# Editing a minibinder against a ThuA domain-containing protein

The target was a ThuA domain-containing protein from Alphaproteobacteria.

Target sequence: MSILLIQSHYQDPFGMSPPAFAEATAQGKLITVREMELTEAHFAAASGLITTTHLDQVGFLRYAPAVASLLDRGGRWIFNGHMLRPILPELGAYIPMPQPKRADFVQVRQFDHPVFTGIDQRMLETNRGVAGFYGRGHNPMPSGAVAINTLGPAAVPVDWIWARPAGGEILSHAGNEFWGCGDDPDIKKQLAGRVIAWLAGDLNR

Starting binder sequence: MSFREEVVKLSEKLGISPDVVDSYAGSLNTEDEKSLKVGLKRVIKYGLKPRHKKGFKRLLKKFEEEEEEE

Computed backbone of the complex, before any changes:
Amino acid sequence: MSILLIQSHYQDPFGMSPPAFAEATAQGKLITVREMELTEAHFAAASGLITTTHLDQVGFLRYAPAVASLLDRGGRWIFNGHMLRPILPELGAYIPMPQPKRADFVQVRQFDHPVFTGIDQRMLETNRGVAGFYGRGHNPMPSGAVAINTLGPAAVPVDWIWARPAGGEILSHAGNEFWGCGDDPDIKKQLAGRVIAWLAGDLNR
Amino acid sequence: MSFREEVVKLSEKLGISPDVVDSYAGSLNTEDEKSLKVGLKRVIKYGLKPRHKKGFKRLLKKFEEEEEEE
Repeated sequence: MSILLIQSHYQDPFGMSPPAFAEATAQGKLITVREMELTEAHFAAASGLITTTHLDQVGFLRYAPAVASLLDRGGRWIFNGHMLRPILPELGAYIPMPQPKRADFVQVRQFDHPVFTGIDQRMLETNRGVAGFYGRGHNPMPSGAVAINTLGPAAVPVDWIWARPAGGEILSHAGNEFWGCGDDPDIKKQLAGRVIAWLAGDLNR
Repeated sequence: MSFREEVVKLSEKLGISPDVVDSYAGSLNTEDEKSLKVGLKRVIKYGLKPRHKKGFKRLLKKFEEEEEEE
């Protein structure tokens, strides 16, 4: 079983291919499919799913049964972005922070998930000195989800992990692809590698 | 309605995360309208599929015309 990456941006896949993704592709672990070429068969062949901020969530609604089936089989989904068209009944629409200030972007680790363990989350608070690129709100946590990283004193769960009762897991990041955030290339490289490893089932240990 | 609010509204209507524009602004502060305009120009050119470009192009043109009037 492979990891399905839905390429939703129009041009230049090189800007979205960290070395770990390119390596996984060469090994046959990662299959990238352009959104316009996506079929239900691609989901049936996958045990991991990556969606990005470019995702056409209106067009994605037709794949709700395919995503549910992937999860029912114990699959893992990393969602990046604002949930605008939640495709499972337990998911909800993105909630922005109202008028956030710099202190509202301070990141706090709440749960030591293997994708993030050992990463200094404070290094992801800014991109080139600008706060808020990592996230500015949250996707509502379904019942039983666990916040991984939170924003500000209100502890807004920008990242959470949900072990779905019917099967599978969803890691939600309410923003741009988290492995592209911050200014530290080593952190970006580590996160990209962990995304592949977790979706392949290798980080359970 | 502010320029940012109109960008967010259109993104939500189309089902595309509004934060995608920030991705193309290159860490510019998109709270500033000029920085948001830069991000929007880039996302139209490189990120959006043809069917999604038209609405964002109209929105960009509207704000450019409003700036000229000021």

None of these binders was made or assayed, and all structures and binding effects are computed predictions.

## Round 1: p.Pro18His, p.Asp19Thr and p.Tyr46Val

These edits were predicted to weaken binding, so the starting design remained the running best. In binder helix 2, both new residues still touched target His82, but Thr19 lacked Asp19's backbone hydrogen bond to target Asn176. In helix 3, Val46 lost the backbone pairing with target Gln11.

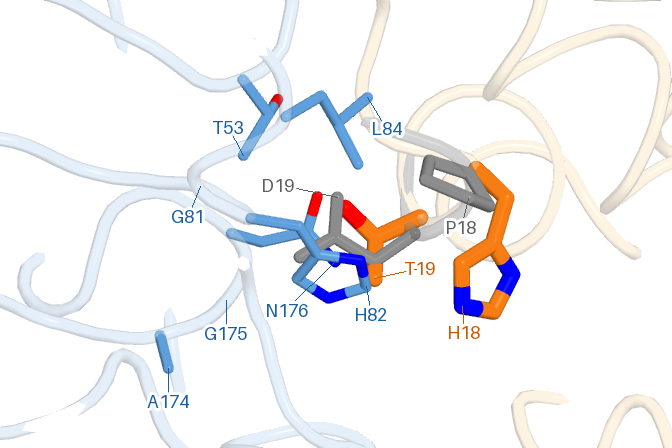
p.Asp19Thr and p.Pro18His near target His82 and Asn176, with old side chains gray, new ones orange and target residues blue. Throughout, dashed lines are the polar contacts of just the one model drawn; the text goes by what most predictions agree on, which may be fewer bonds.

## Round 2: p.Tyr24Lys, p.Lys49Asn and p.Gly55Ala

The variant was predicted to bind more weakly than the running best. Binder Lys24 lay against target Pro13 and Phe14, giving up tyrosine's hydrogen bond to target His54. Binder loop residue 49 exchanged a salt bridge with target Glu35 for a hydrogen bond to target Asp56, perhaps a poor trade beside two acids. Binder position 55 had no lasting contact either way.

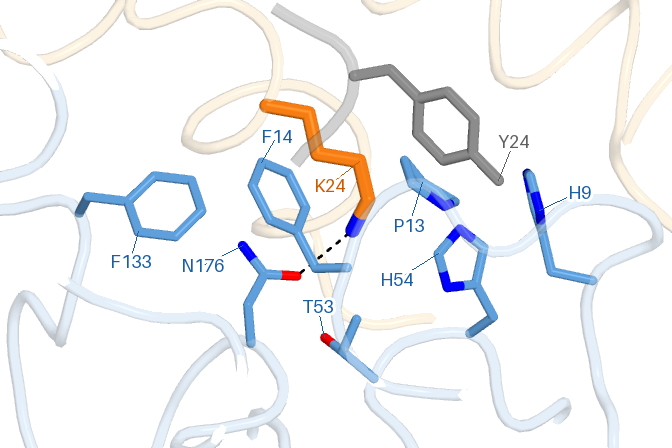
p.Tyr24Lys with target Pro13, Phe14 and His54.

## Round 3: p.Ile16Val, p.Asp22Glu and p.Leu48Met

Predicted binding fell with these conservative edits. Binder Asp22 had rested against target Phe133, which the longer glutamate only grazed, suggesting that length mattered there. Binder loop positions 16 and 48 made marginal contact before and after.

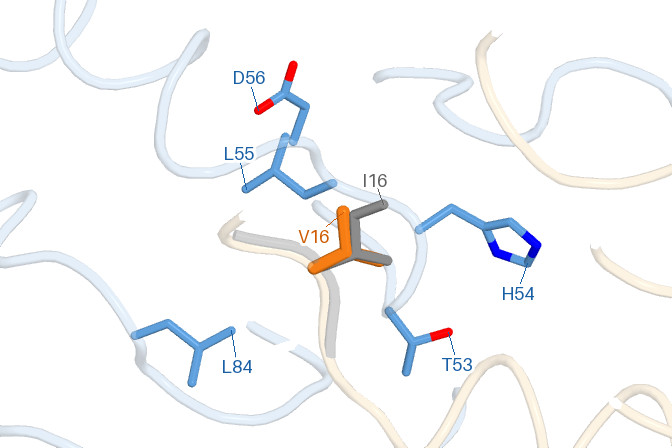
p.Ile16Val beside target Thr53, His54 and Leu84.

## Round 4: p.Ser27Trp and p.Gly47Tyr

With this pair, the design was predicted to bind much more weakly. Binder Trp27 lost serine's contacts with target Asn127 and Arg128. Binder Tyr47 gave up glycine's backbone pairing with target Tyr10 and met target His54, which binder Tyr24 no longer touched. The new ring may have displaced the old one.

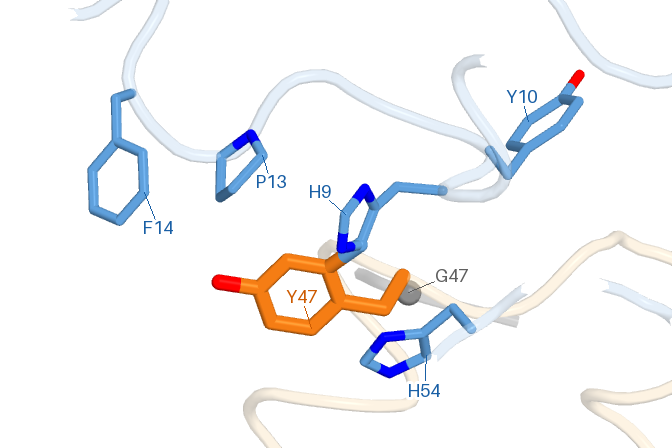
p.Gly47Tyr with target Tyr10 and His54.

## Round 5: p.Leu14Pro and p.Gly47Pro

Much weaker binding was predicted for the two prolines, and the binder could not be placed reliably. Proline lacks an amide hydrogen and restricts the backbone, so it may have distorted binder helix 1 at position 14 or broken the pairing of binder residue 47 with target Tyr10.

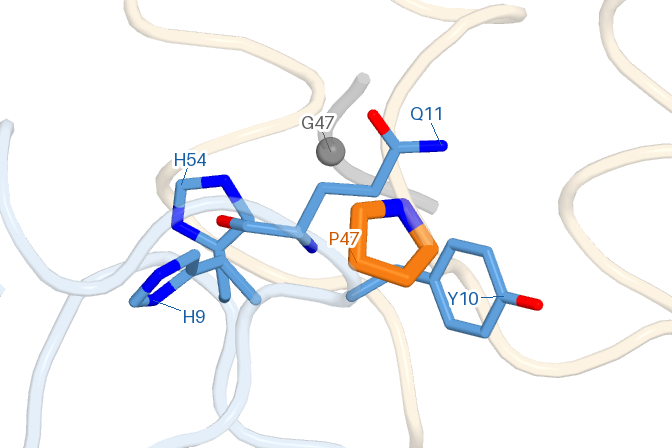
p.Gly47Pro, overlaid on the earlier pose, near target Tyr10 and Gln11.

## Round 6: p.Ser17Asn and p.Tyr46His

This design was predicted to bind far more weakly. Binder Asn17 hydrogen-bonded to target Thr53 and His82, but serine's bond to the backbone of the latter was gone. Binder residues 46 and 47 also lost their backbone pairing with target Gln11 and Tyr10. The new bonds apparently could not compensate.

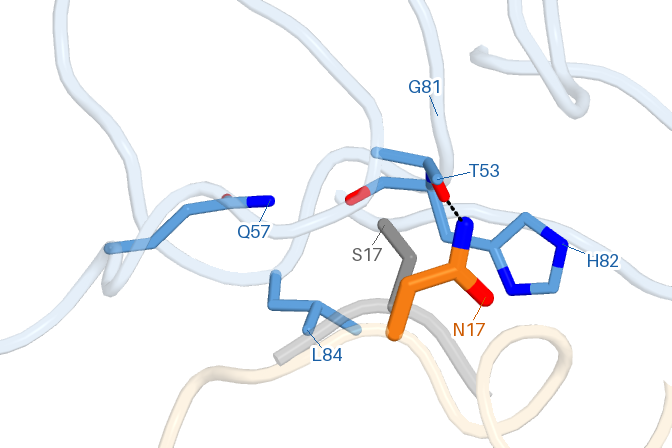
p.Ser17Asn among target Thr53, Gly81 and His82.

## Round 7: p.Ser17Lys, p.Asp19Leu and p.Ser27Asn

Predicted binding dropped sharply, with no dependable model of the complex. Binder Ser17 and Asp19 had both sat against target His82, where a long lysine and a nonpolar leucine may have fitted badly. The edit at binder position 27, previously beside target Arg128, could also have contributed.

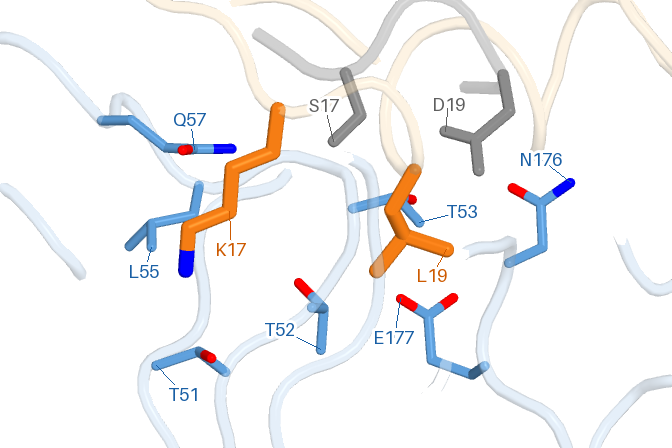
p.Ser17Lys and p.Asp19Leu, superimposed on the earlier pose, near target Thr53 and Asn176.

## Round 8: p.Ile16Arg, p.Asp22Val and p.Leu28Met

The resulting binder was predicted to bind much more weakly, and its placement was uncertain. Binder Arg16 may have brought unwelcome charge toward target Leu55 and Leu84, while valine, a poor helix former, may have unsettled binder helix 2. Binder Leu28 had only brushed target Val130.

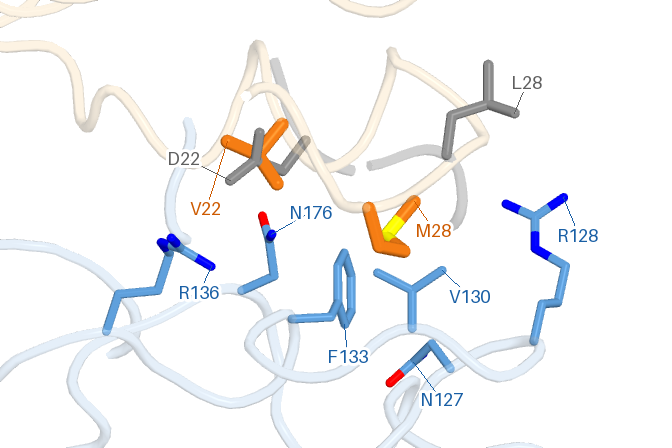
p.Leu28Met and p.Asp22Val with target Val130 and Phe133.

## Round 9: p.Ser17Ala, p.Glu31Ile and p.Pro50Gly

Together these edits greatly weakened predicted binding and left the new contacts unresolved. The binder gave up a hydroxyl that had bonded to the backbone of target His82, a carboxylate paired with target Arg136, and a proline ring against target Tyr10. Any of these losses could have mattered.

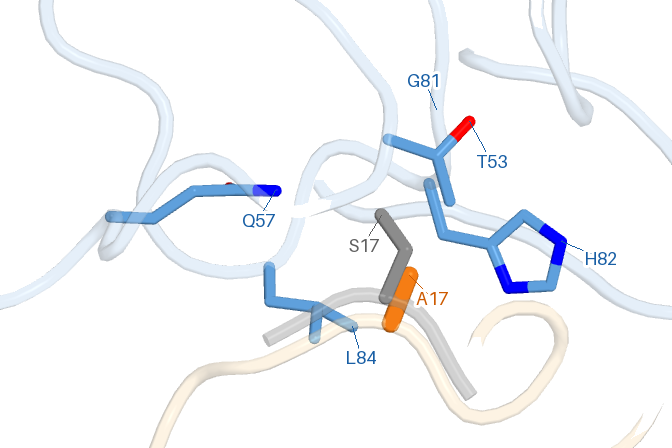
p.Ser17Ala near target Thr53 and His82.

## Round 10: p.Ile16Trp and p.Tyr24Asp

Far weaker binding was predicted, and no trustworthy arrangement emerged. Tryptophan may have been too bulky for the binder loop beside target Thr53 and Leu84. Binder Asp24 probably could not reproduce tyrosine's reach and aromatic contact with target His54.

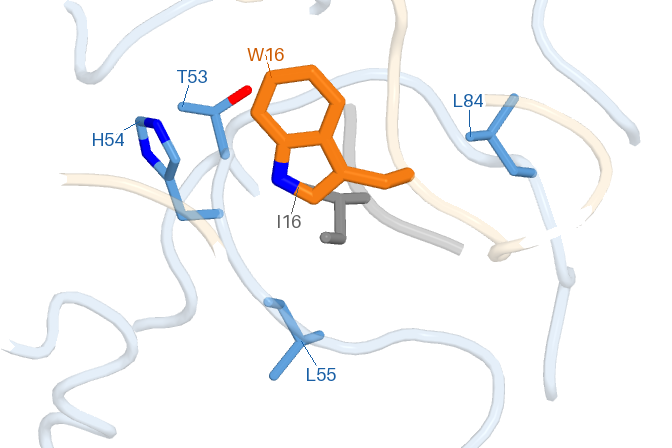
p.Ile16Trp with target Thr53, His54 and Leu84.

## Round 11: p.Lys13Phe, p.Lys45His and p.His52Tyr

This variant was predicted to bind much more weakly and had no reliable position on the target. The old contacts offered little explanation: binder Lys13 had made a backbone hydrogen bond to target Arg85, binder Lys45 had skimmed target Gln11, and binder His52 had leaned on target Asp56.

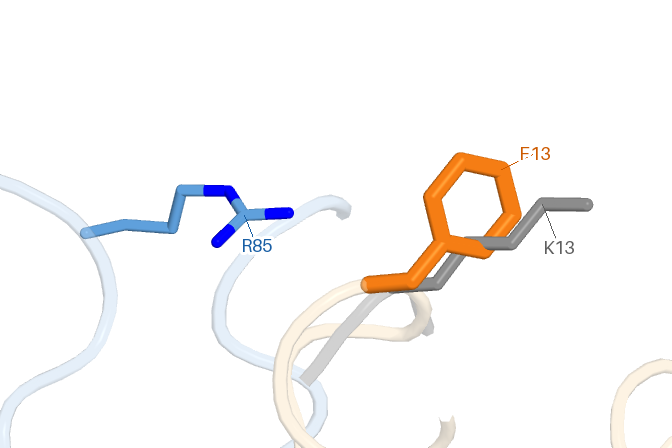
p.Lys13Phe beside target Arg85.

## Round 12: p.Leu48Tyr and p.His52Phe

The pair was predicted to bind more weakly than the running best, still the starting design. Binder Tyr48 gained contact with target His54, and binder Phe52 kept histidine's contact with target Asp56. However, the backbone pairing with target Tyr10 and Gln11 disappeared, possibly because the binder loop shifted to accommodate tyrosine.

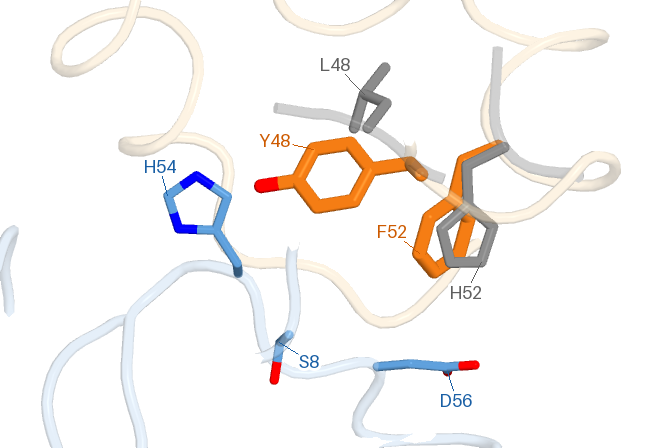
p.Leu48Tyr and p.His52Phe with target Ser8, His54 and Asp56.

## Round 13: p.Phe3Leu and p.His52Phe

The pair was predicted to bind more tightly, and both edits entered the running best. Binder position 3 had no steady contact before or after. In binder helix 4, Phe52 again lay against target Asp56, this time with the nearby backbone pairing intact. Binder Lys49 gained a salt bridge to that aspartate, but it had done so in rejected variants too, so the contacts did not clearly explain the gain.

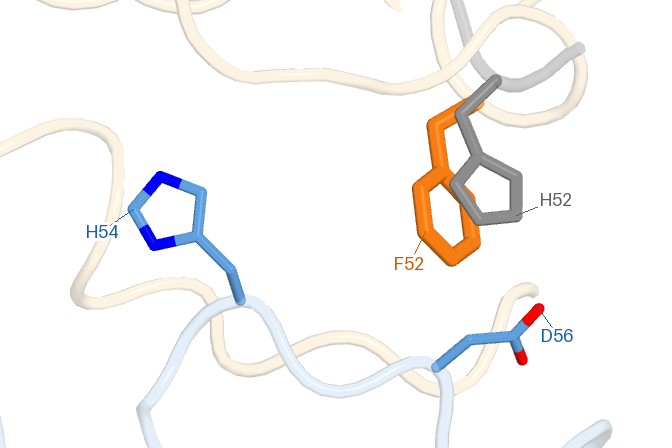
p.His52Phe near target His54 and Asp56.

## Round 14: p.Lys13Glu, p.Pro18Ala and p.Ser23Lys

Tighter binding was predicted, and all three edits were carried forward. In binder helix 2, Ser23 had scarcely reached the target. Lysine hydrogen-bonded to target Thr53 and His54, lay along target Asn176 and formed a salt bridge with target Glu177. Its length and charge plausibly suited this polar site, although the edit was not tried alone. Binder Glu13 kept the backbone bond to target Arg85, while binder Ala18 largely lost contact with target His82.

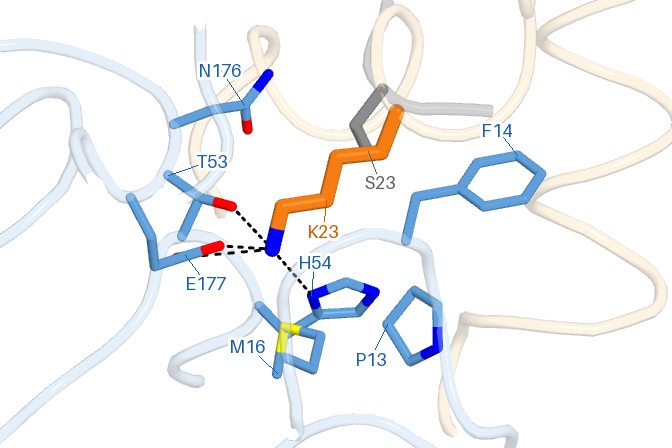
p.Ser23Lys among target Thr53, His54, Asn176 and Glu177.

## Round 15: p.Asp19Glu, p.Val20Ile and p.Pro50Ala

Against the new running best, this design was predicted to bind far more weakly and could not be positioned with confidence. Binder Asp19 had nestled among target His82, Tyr134, Gly175 and Asn176, and binder Val20 against target Thr53 and His54, perhaps leaving no room for extra carbons. Binder Ala50 also lacked the ring that had met target Tyr10.

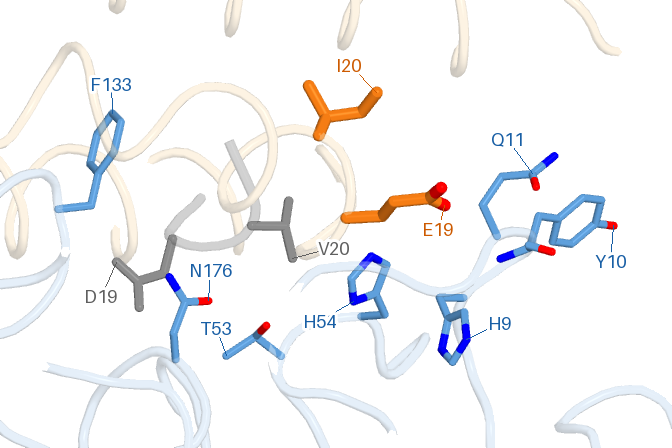
p.Asp19Glu and p.Val20Ile, overlaid on the earlier pose, near target Thr53, His54 and Asn176.

## Round 16: p.Arg4Tyr and p.Lys23Gln

These edits weakened predicted binding and were not kept. Binder Gln23 hydrogen-bonded to target Thr53, Asn176 and Glu177 but, being neutral, lost the salt bridge. In binder helix 1, Tyr4 removed a like charge near target Arg136 but lost arginine's contact with target Phe133. Either edit could have been responsible.

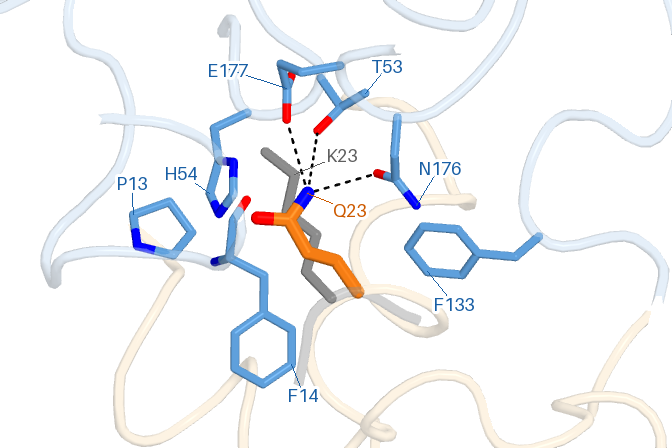
p.Lys23Gln with target Thr53, Asn176 and Glu177.

## The final design and what the target wants

The best design came from round 14 and carried p.Phe3Leu, p.Lys13Glu, p.Pro18Ala, p.Ser23Lys and p.His52Phe. It was predicted to bind much more tightly than the start, through a confidently modelled interface.

Final binder sequence: MSLREEVVKLSEELGISADVVDKYAGSLNTEDEKSLKVGLKRVIKYGLKPRFKKGFKRLLKKFEEEEEEE

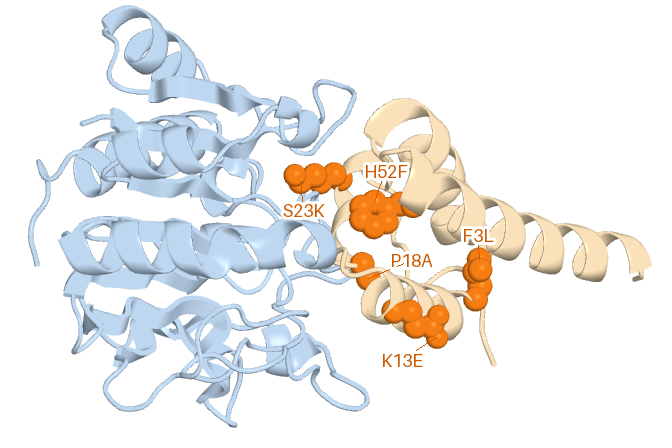
The final complex, with the target pale blue, the binder pale orange and side chains that differ from the start as orange spheres.

The predictions favored compact binder residues around target Thr53, His54 and His82: Ser17, Asp19 and Val20. Beside them, they favored a long cation at binder position 23 reaching target Glu177, and a tyrosine at 24 against target His54. In a second patch, binder Tyr46 and Gly47 paired with the backbone of target Gln11 and Tyr10, while binder Pro50 rested on that tyrosine. Binder Lys49 and Arg51 supplied positive charge for target Glu35 and Asp56, with binder Phe52 alongside.

Because edits always came in groups, these single-position preferences are inferences. The predictions disfavored designs that replaced binder Ser17 or Gly47, put bulky residues at 16, enlarged 19 and 20, or disturbed the backbone pairing with target Tyr10 and Gln11.